User: The target is a bacterial cytoplasmic protein: MKVAEKDIVVQGMLDDEYGRCREVIEALLAKAENYPRGALNVRRKQNKGKEYVYHYLVRRDGKKVINRHISEKELPELQNLIEEREKCRKEIRAYKKRMAYLEKLLNKPNPGGGRHESAA
The starting nanobody is: EVQLVESGGGLVQPGGSLTLSCAASGFTVSDDVMAWYRQAPGKKRELVAAIFVSSFIVYMDSVKGRFTISRDNAKNSVYLQMNSLRAEDTAVYYCARNPPAALIISSWGQGTLVTVSS

Modelled complex:
Amino acid sequence: MKVAEKDIVVQGMLDDEYGRCREVIEALLAKAENYPRGALNVRRKQNKGKEYVYHYLVRRDGKKVINRHISEKELPELQNLIEEREKCRKEIRAYKKRMAYLEKLLNKPNPGGGRHESAA
Amino acid sequence: EVQLVESGGGLVQPGGSLTLSCAASGFTVSDDVMAWYRQAPGKKRELVAAIFVSSFIVYMDSVKGRFTISRDNAKNSVYLQMNSLRAEDTAVYYCARNPPAALIISSWGQGTLVTVSS
């Protein structure tokens, strides 16, 4: 929108809003570092007519995929921690969407270097 | 019309405590992300704490363990409990409605001054 580019007061307000979104994202990223990366993978195996359920934490470490078995005692706490990280990531996605909108109004470059959907 | 009114600032000694309040009108605080920002002399306004619709909370690193953000939906208010105050916490504190929705601009209060001094 070219009107916003020409009005210094309006551009200042949009710049402030952009900065606020960035600060929230930075705080969310910092909080997310307190939570484990990865996803729970559920595997069901049959043994002697009974079904057994195993849980693995699956994550990438560079080019490697790591699968760590999760005991029944660990599982509830790990699920909670993974859920907390996903809450952070959901909010980050929402603020990035707002930043992308503000960038168009301000004619700024996209901070992610393009449109990416891989960060879920 | 959206209004945010901060209160509770004042002069306090290092190690002391203050509770800031933010009374909101024109919207429901539980429907939006609410935040406290602060601006010290000669510095940019910075995020202190935010409470999300899901009640998820974030803090800046320097206030973790000392400050607590909360809200009271019945009073349509947001609070910042500040403990173990330090000189670097001296600033004007602003309550903000900080939604991620692209078409809604954040709203601010007038601010309340907190001075931490011997």
How does it sit on the target?

Expert: It lies across a helical surface. All structures and outcomes here are computed predictions about the interface, not measurements. Numbering is sequential along each chain, with no antibody scheme.

In the binder's CDR2 loop, Phe52, Phe56 and Val58 gather around target Leu28. CDR3 reaches target Glu17, Tyr95, Arg98 and Tyr101. From the framework, Tyr37 and Trp108 rest against target Arg20, and Leu47 meets target Glu23 and Val24. Each variant mutates the template, meaning the best design so far.

User: N98D: keep or toss, binding-wise?

Expert: Keep; predicted binding improves. In CDR3, Asn98 makes a backbone hydrogen bond with target Tyr95. Asp98 still hydrogen-bonds to that tyrosine and adds a salt bridge to target Arg98. The charge pairing probably outweighs what is lost: binder Pro100's contact with target Ala94 and Tyr95, and binder Ile104's backbone hydrogen bond to target Arg98. This variant becomes the template.

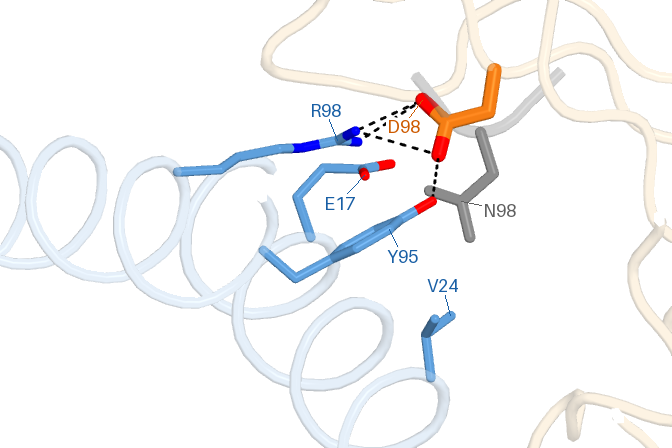
N98D, with the old side chain gray, the new one orange, and target Glu17, Val24, Tyr95 and Arg98 blue. Only one of the repeated predictions is pictured each time, with dashes for its possible hydrogen bonds; the discussion ignores those that don't recur across predictions.

User: Does D98I undermine what the template already does well?

Expert: Yes, predicted binding is far worse. Isoleucine's side chain can supply neither the hydrogen bond to target Tyr95 nor the salt bridge to target Arg98. That is a plausible cause, though the variant cannot be placed reliably on the target. Asp98 stays.

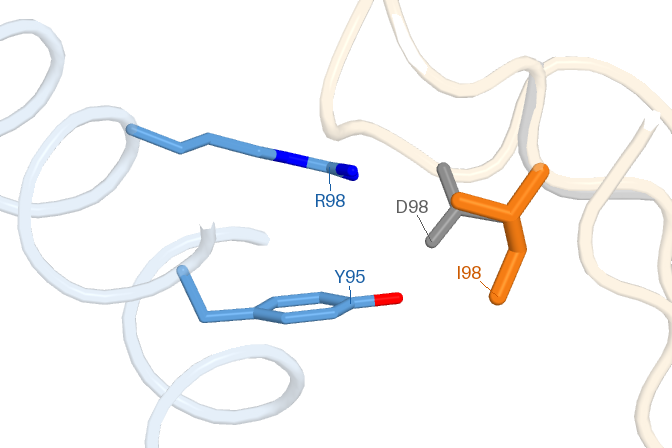
D98I laid onto the template's pose, with target Tyr95 and Arg98.

User: How would you characterise the impact of Y59K on the bound state?

Expert: The modelled bound state is about as stable as before. Tyr59 in CDR2 only grazes target Ala27, and lysine finds no lasting partner, so there seems little to lose or gain. The template retains tyrosine.

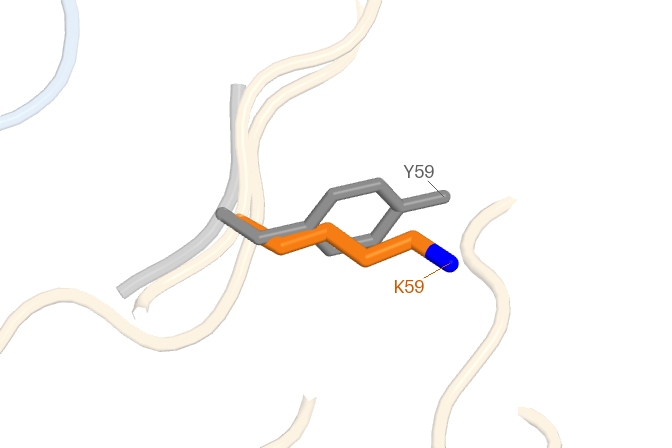
Y59K, with no target residue close enough to draw.

User: Would I104R help or hurt the interaction?

Expert: Neither, really, in the prediction. Ile104 in CDR3 lies against target Leu14 and Glu17, while arginine just brushes target Glu17 and Arg98. It forms no salt bridge with the glutamate, and the lost packing apparently costs little. Ile104 remains.

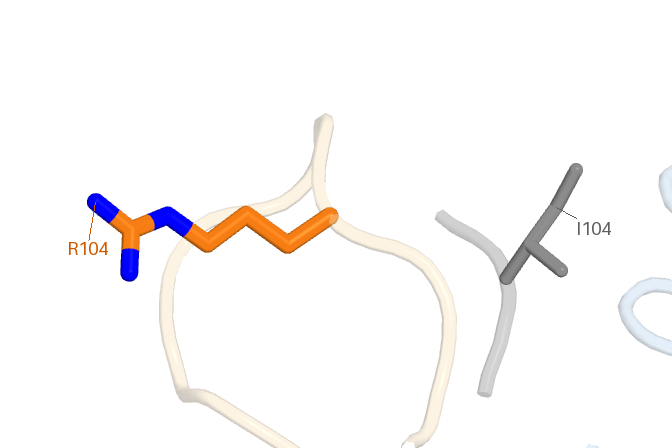
I104R, with the old binder laid onto the new pose and no target residue near enough to show.

User: I'm worried F52Y might wreck binding. Should I be?

Expert: Yes, binding is predicted to worsen sharply. Phe52 in CDR2 nestles among target Leu28, Glu91 and Tyr95. Tyrosine adds only a hydroxyl, yet no dependable bound arrangement emerges. The site may lack room for that group, or bury it without a hydrogen-bond partner. Phe52 stays.

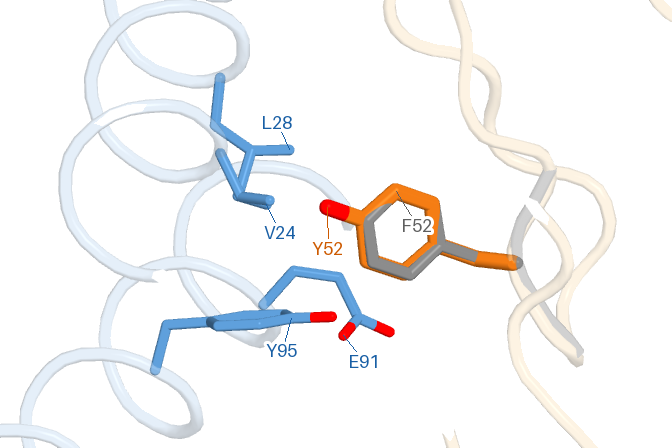
F52Y laid onto the template's pose, with target Val24, Leu28, Glu91 and Tyr95.

User: Is I104Q one to keep or toss?

Expert: Either; expected binding is about the same. Glutamine gives up isoleucine's packing against target Leu14 and Glu17 and makes no persistent contact itself. Elsewhere, binder Arg45 gains a salt bridge to target Asp16 and binder Val58 meets target Lys31, which may compensate. The template is unchanged.

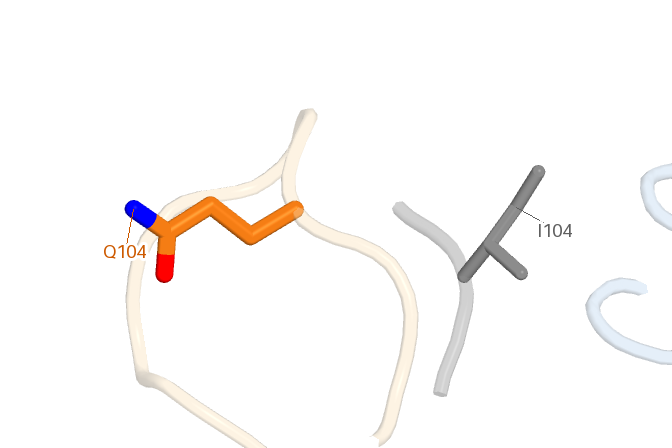
I104Q, with the old binder laid onto the new pose and no target residue within drawing range.

User: Does F52E undermine the template's hold on the target?

Expert: Yes, severely, according to the prediction, which gives no trustworthy placement. Glutamate removes the ring lying against target Leu28 and Tyr95 and would bring negative charge near target Glu91. Together with the tyrosine variant, this suggests the site prefers a wholly nonpolar side chain. The template keeps Phe52.

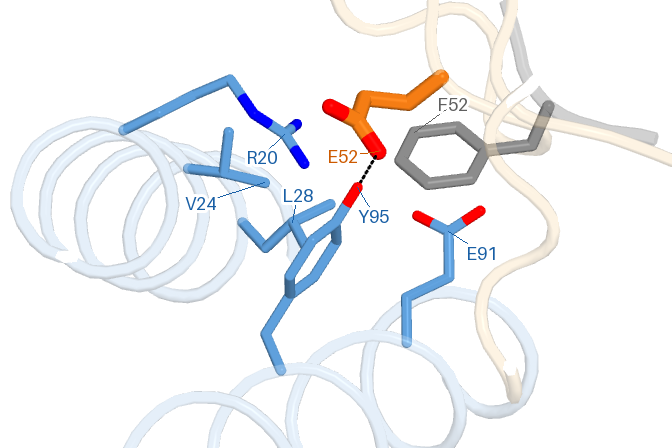
F52E, with target Arg20, Val24, Leu28, Glu91 and Tyr95.

User: What does I57K do to the bound state?

Expert: It is predicted to stabilise it. Both isoleucine and lysine at this CDR2 position make a backbone hydrogen bond with target Lys31, so the contacts don't explain the gain. Lysine may be more comfortable facing water, but that is conjecture. Lys57 joins Asp98 in the template.

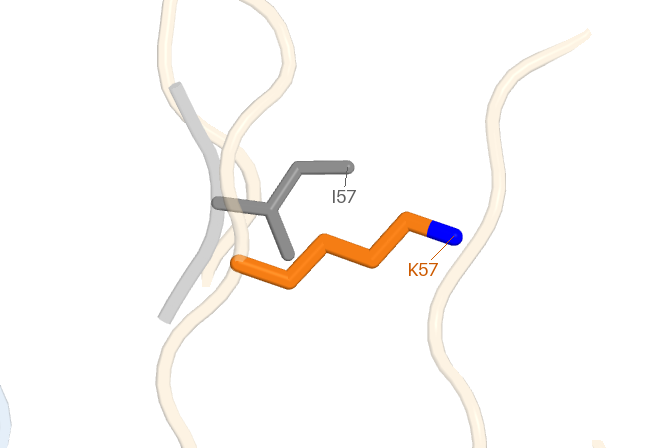
I57K, with no target residue near enough to draw.

User: Would I104K help or hurt?

Expert: Hurt; computed binding weakens. Ile104 rests against target Glu17, whereas lysine only skims target Glu17 and Arg98. Backbone hydrogen bonds disappear between binder Ala102 and target Arg98, and between binder Ile105 and target Glu17. Binder Asp98 gains packing and a salt bridge with target Arg20, but also approaches the like-charged target Glu17.

A less favorable seating of CDR3 may be responsible. Positive charge alone is a poor explanation, since arginine, like glutamine, is tolerated here on the previous template. Ile104 stays.

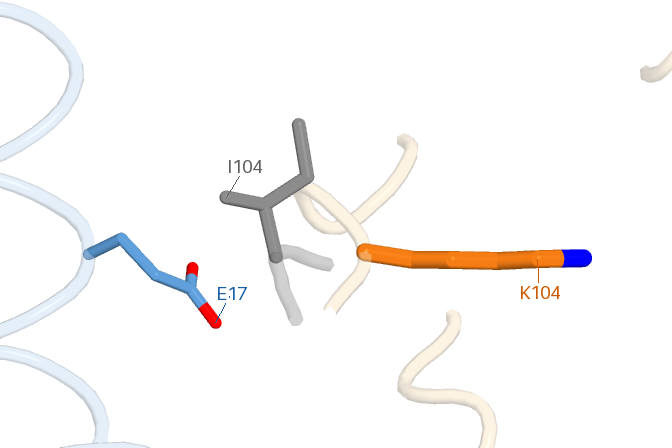
I104K, with target Glu17.

User: Should I worry about A102S wrecking binding?

Expert: No, it seems to leave predicted binding alone. Ala102's backbone hydrogen bond to target Arg98 goes, and serine holds no stable contact. Its CDR3 neighbors also let go, Leu103 of target Tyr101 and Leu102, and Ile104 of target Glu17.

In exchange, target Arg20 gains a hydrogen bond with binder Tyr37 and a salt bridge with binder Asp98, which also settles against target Tyr95. These shifts may cancel out. The template retains Ala102.

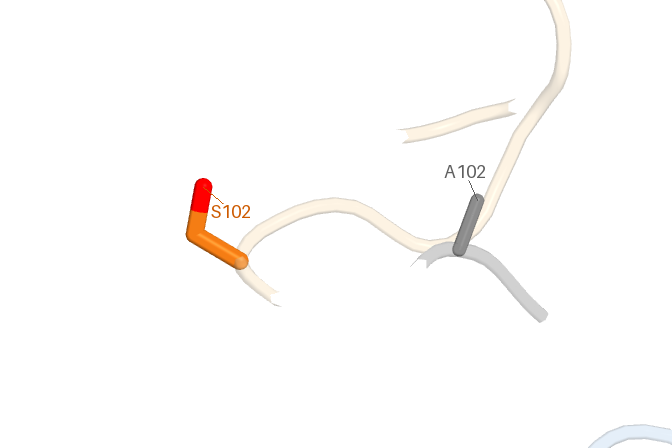
A102S, with the old binder laid onto the new pose and no target residue close enough to appear.

User: D98P: keep or toss?

Expert: Toss; predicted binding falls steeply, with no reliable bound structure. Like isoleucine, proline cannot reproduce aspartate's hydrogen bond to target Tyr95 and salt bridge to target Arg98. It also restricts the backbone, but the missing carboxylate is the likely common cause. Asp98 remains.

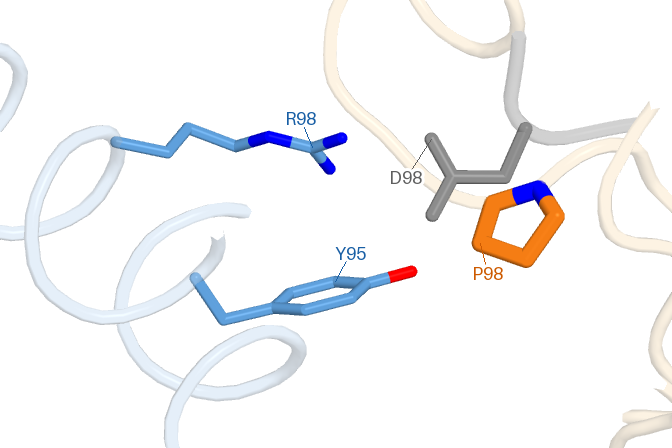
D98P laid onto the template's pose, with target Tyr95 and Arg98.

User: Does V33D undermine what the template does well?

Expert: Yes, modelled binding is much poorer. Val33 in CDR1 makes only glancing contact with target Tyr95. Aspartate forms a salt bridge to target Lys96, but with the binder sitting differently. A charge here may be incompatible with the original arrangement, so a new salt bridge need not mean a better interface. Val33 stays.

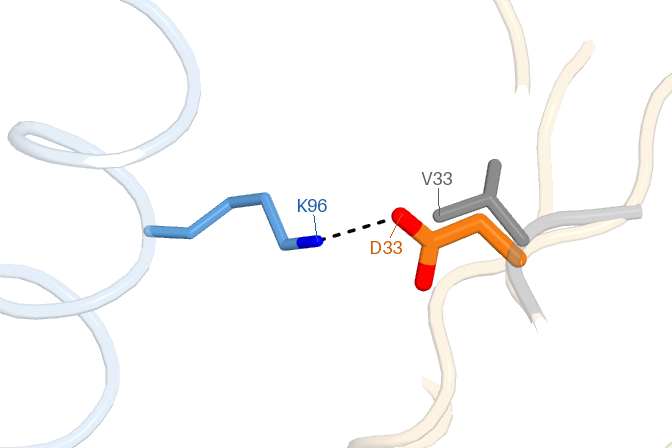
V33D, with the old binder laid onto the new pose and target Lys96 shown.

User: How would you describe the effect of P99G on the bound state?

Expert: It is strongly destabilised in the prediction, and the binder's placement becomes uncertain. Pro99 hardly reaches target Arg98, so direct contact explains little. Proline is rigid and glycine flexible, which suggests Pro99 holds CDR3 in shape beside binder Asp98. The template keeps it.

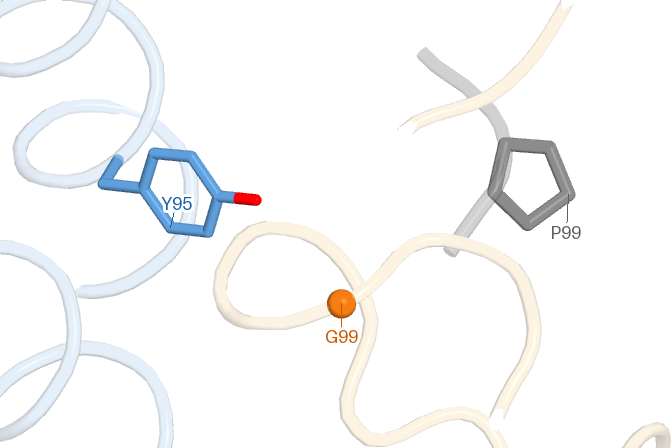
P99G laid onto the template's pose, with target Tyr95.

User: Would F56L help or hurt the interaction with the target?

Expert: It is predicted to help. Phe56 in CDR2 contacts target Leu28, Lys31, Lys87 and Cys88. Leucine keeps all but Leu28, and binder Ser54 now rests against target Lys87. The smaller, still hydrophobic side chain may let the loop fit more closely against the helices. Leu56 enters the template.

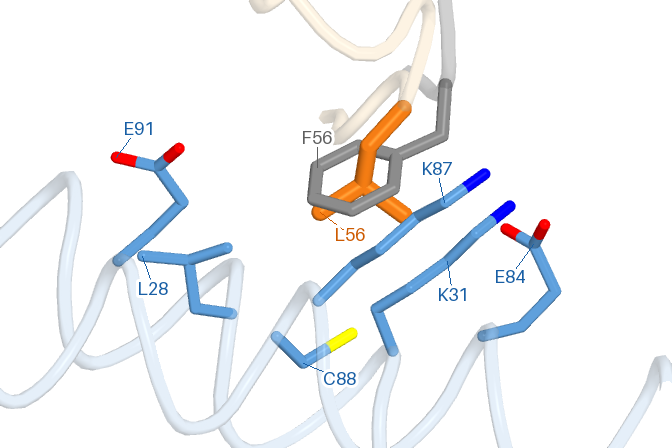
F56L, with target Leu28, Lys31, Glu84, Lys87, Cys88 and Glu91.

User: I'm worried K57L might spoil binding. Is that justified?

Expert: No, expected binding hardly moves. Leucine preserves the backbone hydrogen bond with target Lys31. Since a nonpolar residue matches lysine, the gain over isoleucine probably isn't about charge or water exposure. Isoleucine's branching next to the backbone may suit this spot less well. Lys57 stays.

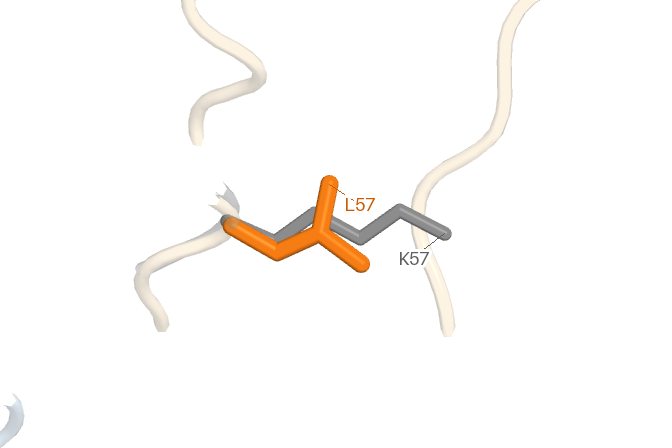
K57L, with no target residue within drawing range.

User: V33A: keep or toss, for binding?

Expert: Either; predicted binding is essentially unaffected. Alanine, like valine, only brushes target Tyr95. This CDR1 position appears to accept a smaller nonpolar side chain, though not aspartate. The template retains Val33.

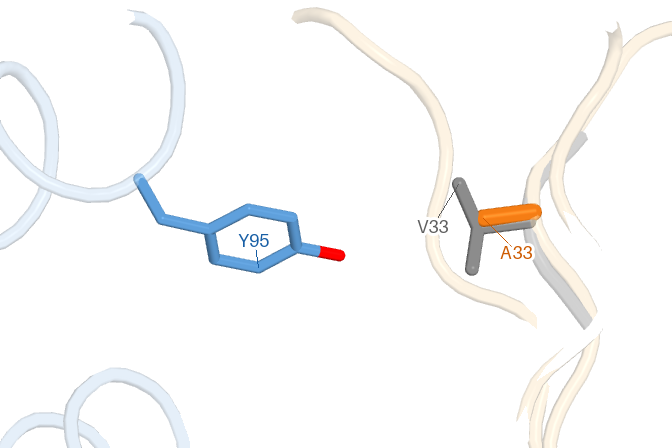
V33A, with target Tyr95.

User: Which design comes out best overall?

Expert: The one carrying N98D, I57K and F56L. It is predicted to bind far better than the start, and its interface is modelled with confidence.
Its sequence is: EVQLVESGGGLVQPGGSLTLSCAASGFTVSDDVMAWYRQAPGKKRELVAAIFVSSLKVYMDSVKGRFTISRDNAKNSVYLQMNSLRAEDTAVYYCARDPPAALIISSWGQGTLVTVSS

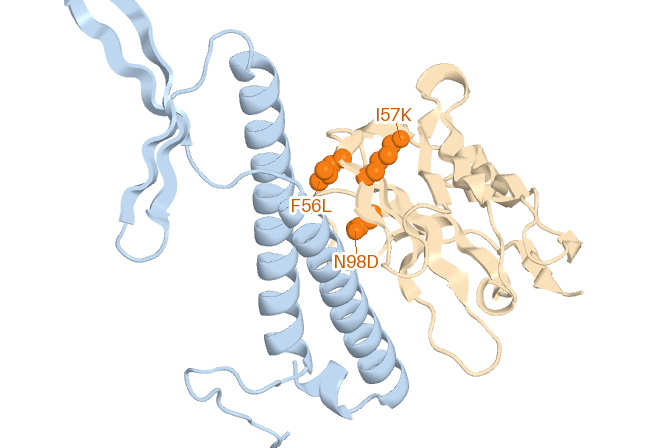
The whole final complex, with the target pale blue, the binder pale orange and the side chains that differ from the start as orange spheres.

User: What does this target want from a binder?

Expert: The predictions favor a hydrophobic CDR2 patch alongside a charge pair from CDR3. In the patch, they favor phenylalanine at binder position 52, against target Val24, Leu28, Glu91 and Tyr95, and leucine over phenylalanine at 56, with binder Val58 covering target Ala27, Leu28 and Lys31. Position 57 bonds through the backbone and does better with lysine or leucine than isoleucine.

In CDR3, they favor aspartate at 98 to engage target Tyr95 and Arg98, followed by proline at 99, probably for shape. Framework Tyr37, Leu47 and Trp108 also contact the target, though no variant tests them.

Binder positions 59, 102 and 104 allow some variation, but lysine at 104 lowers predicted binding. The main things to avoid are a hydroxyl or negative charge at 52, nonpolar replacements at 98, glycine at 99 and aspartate at 33.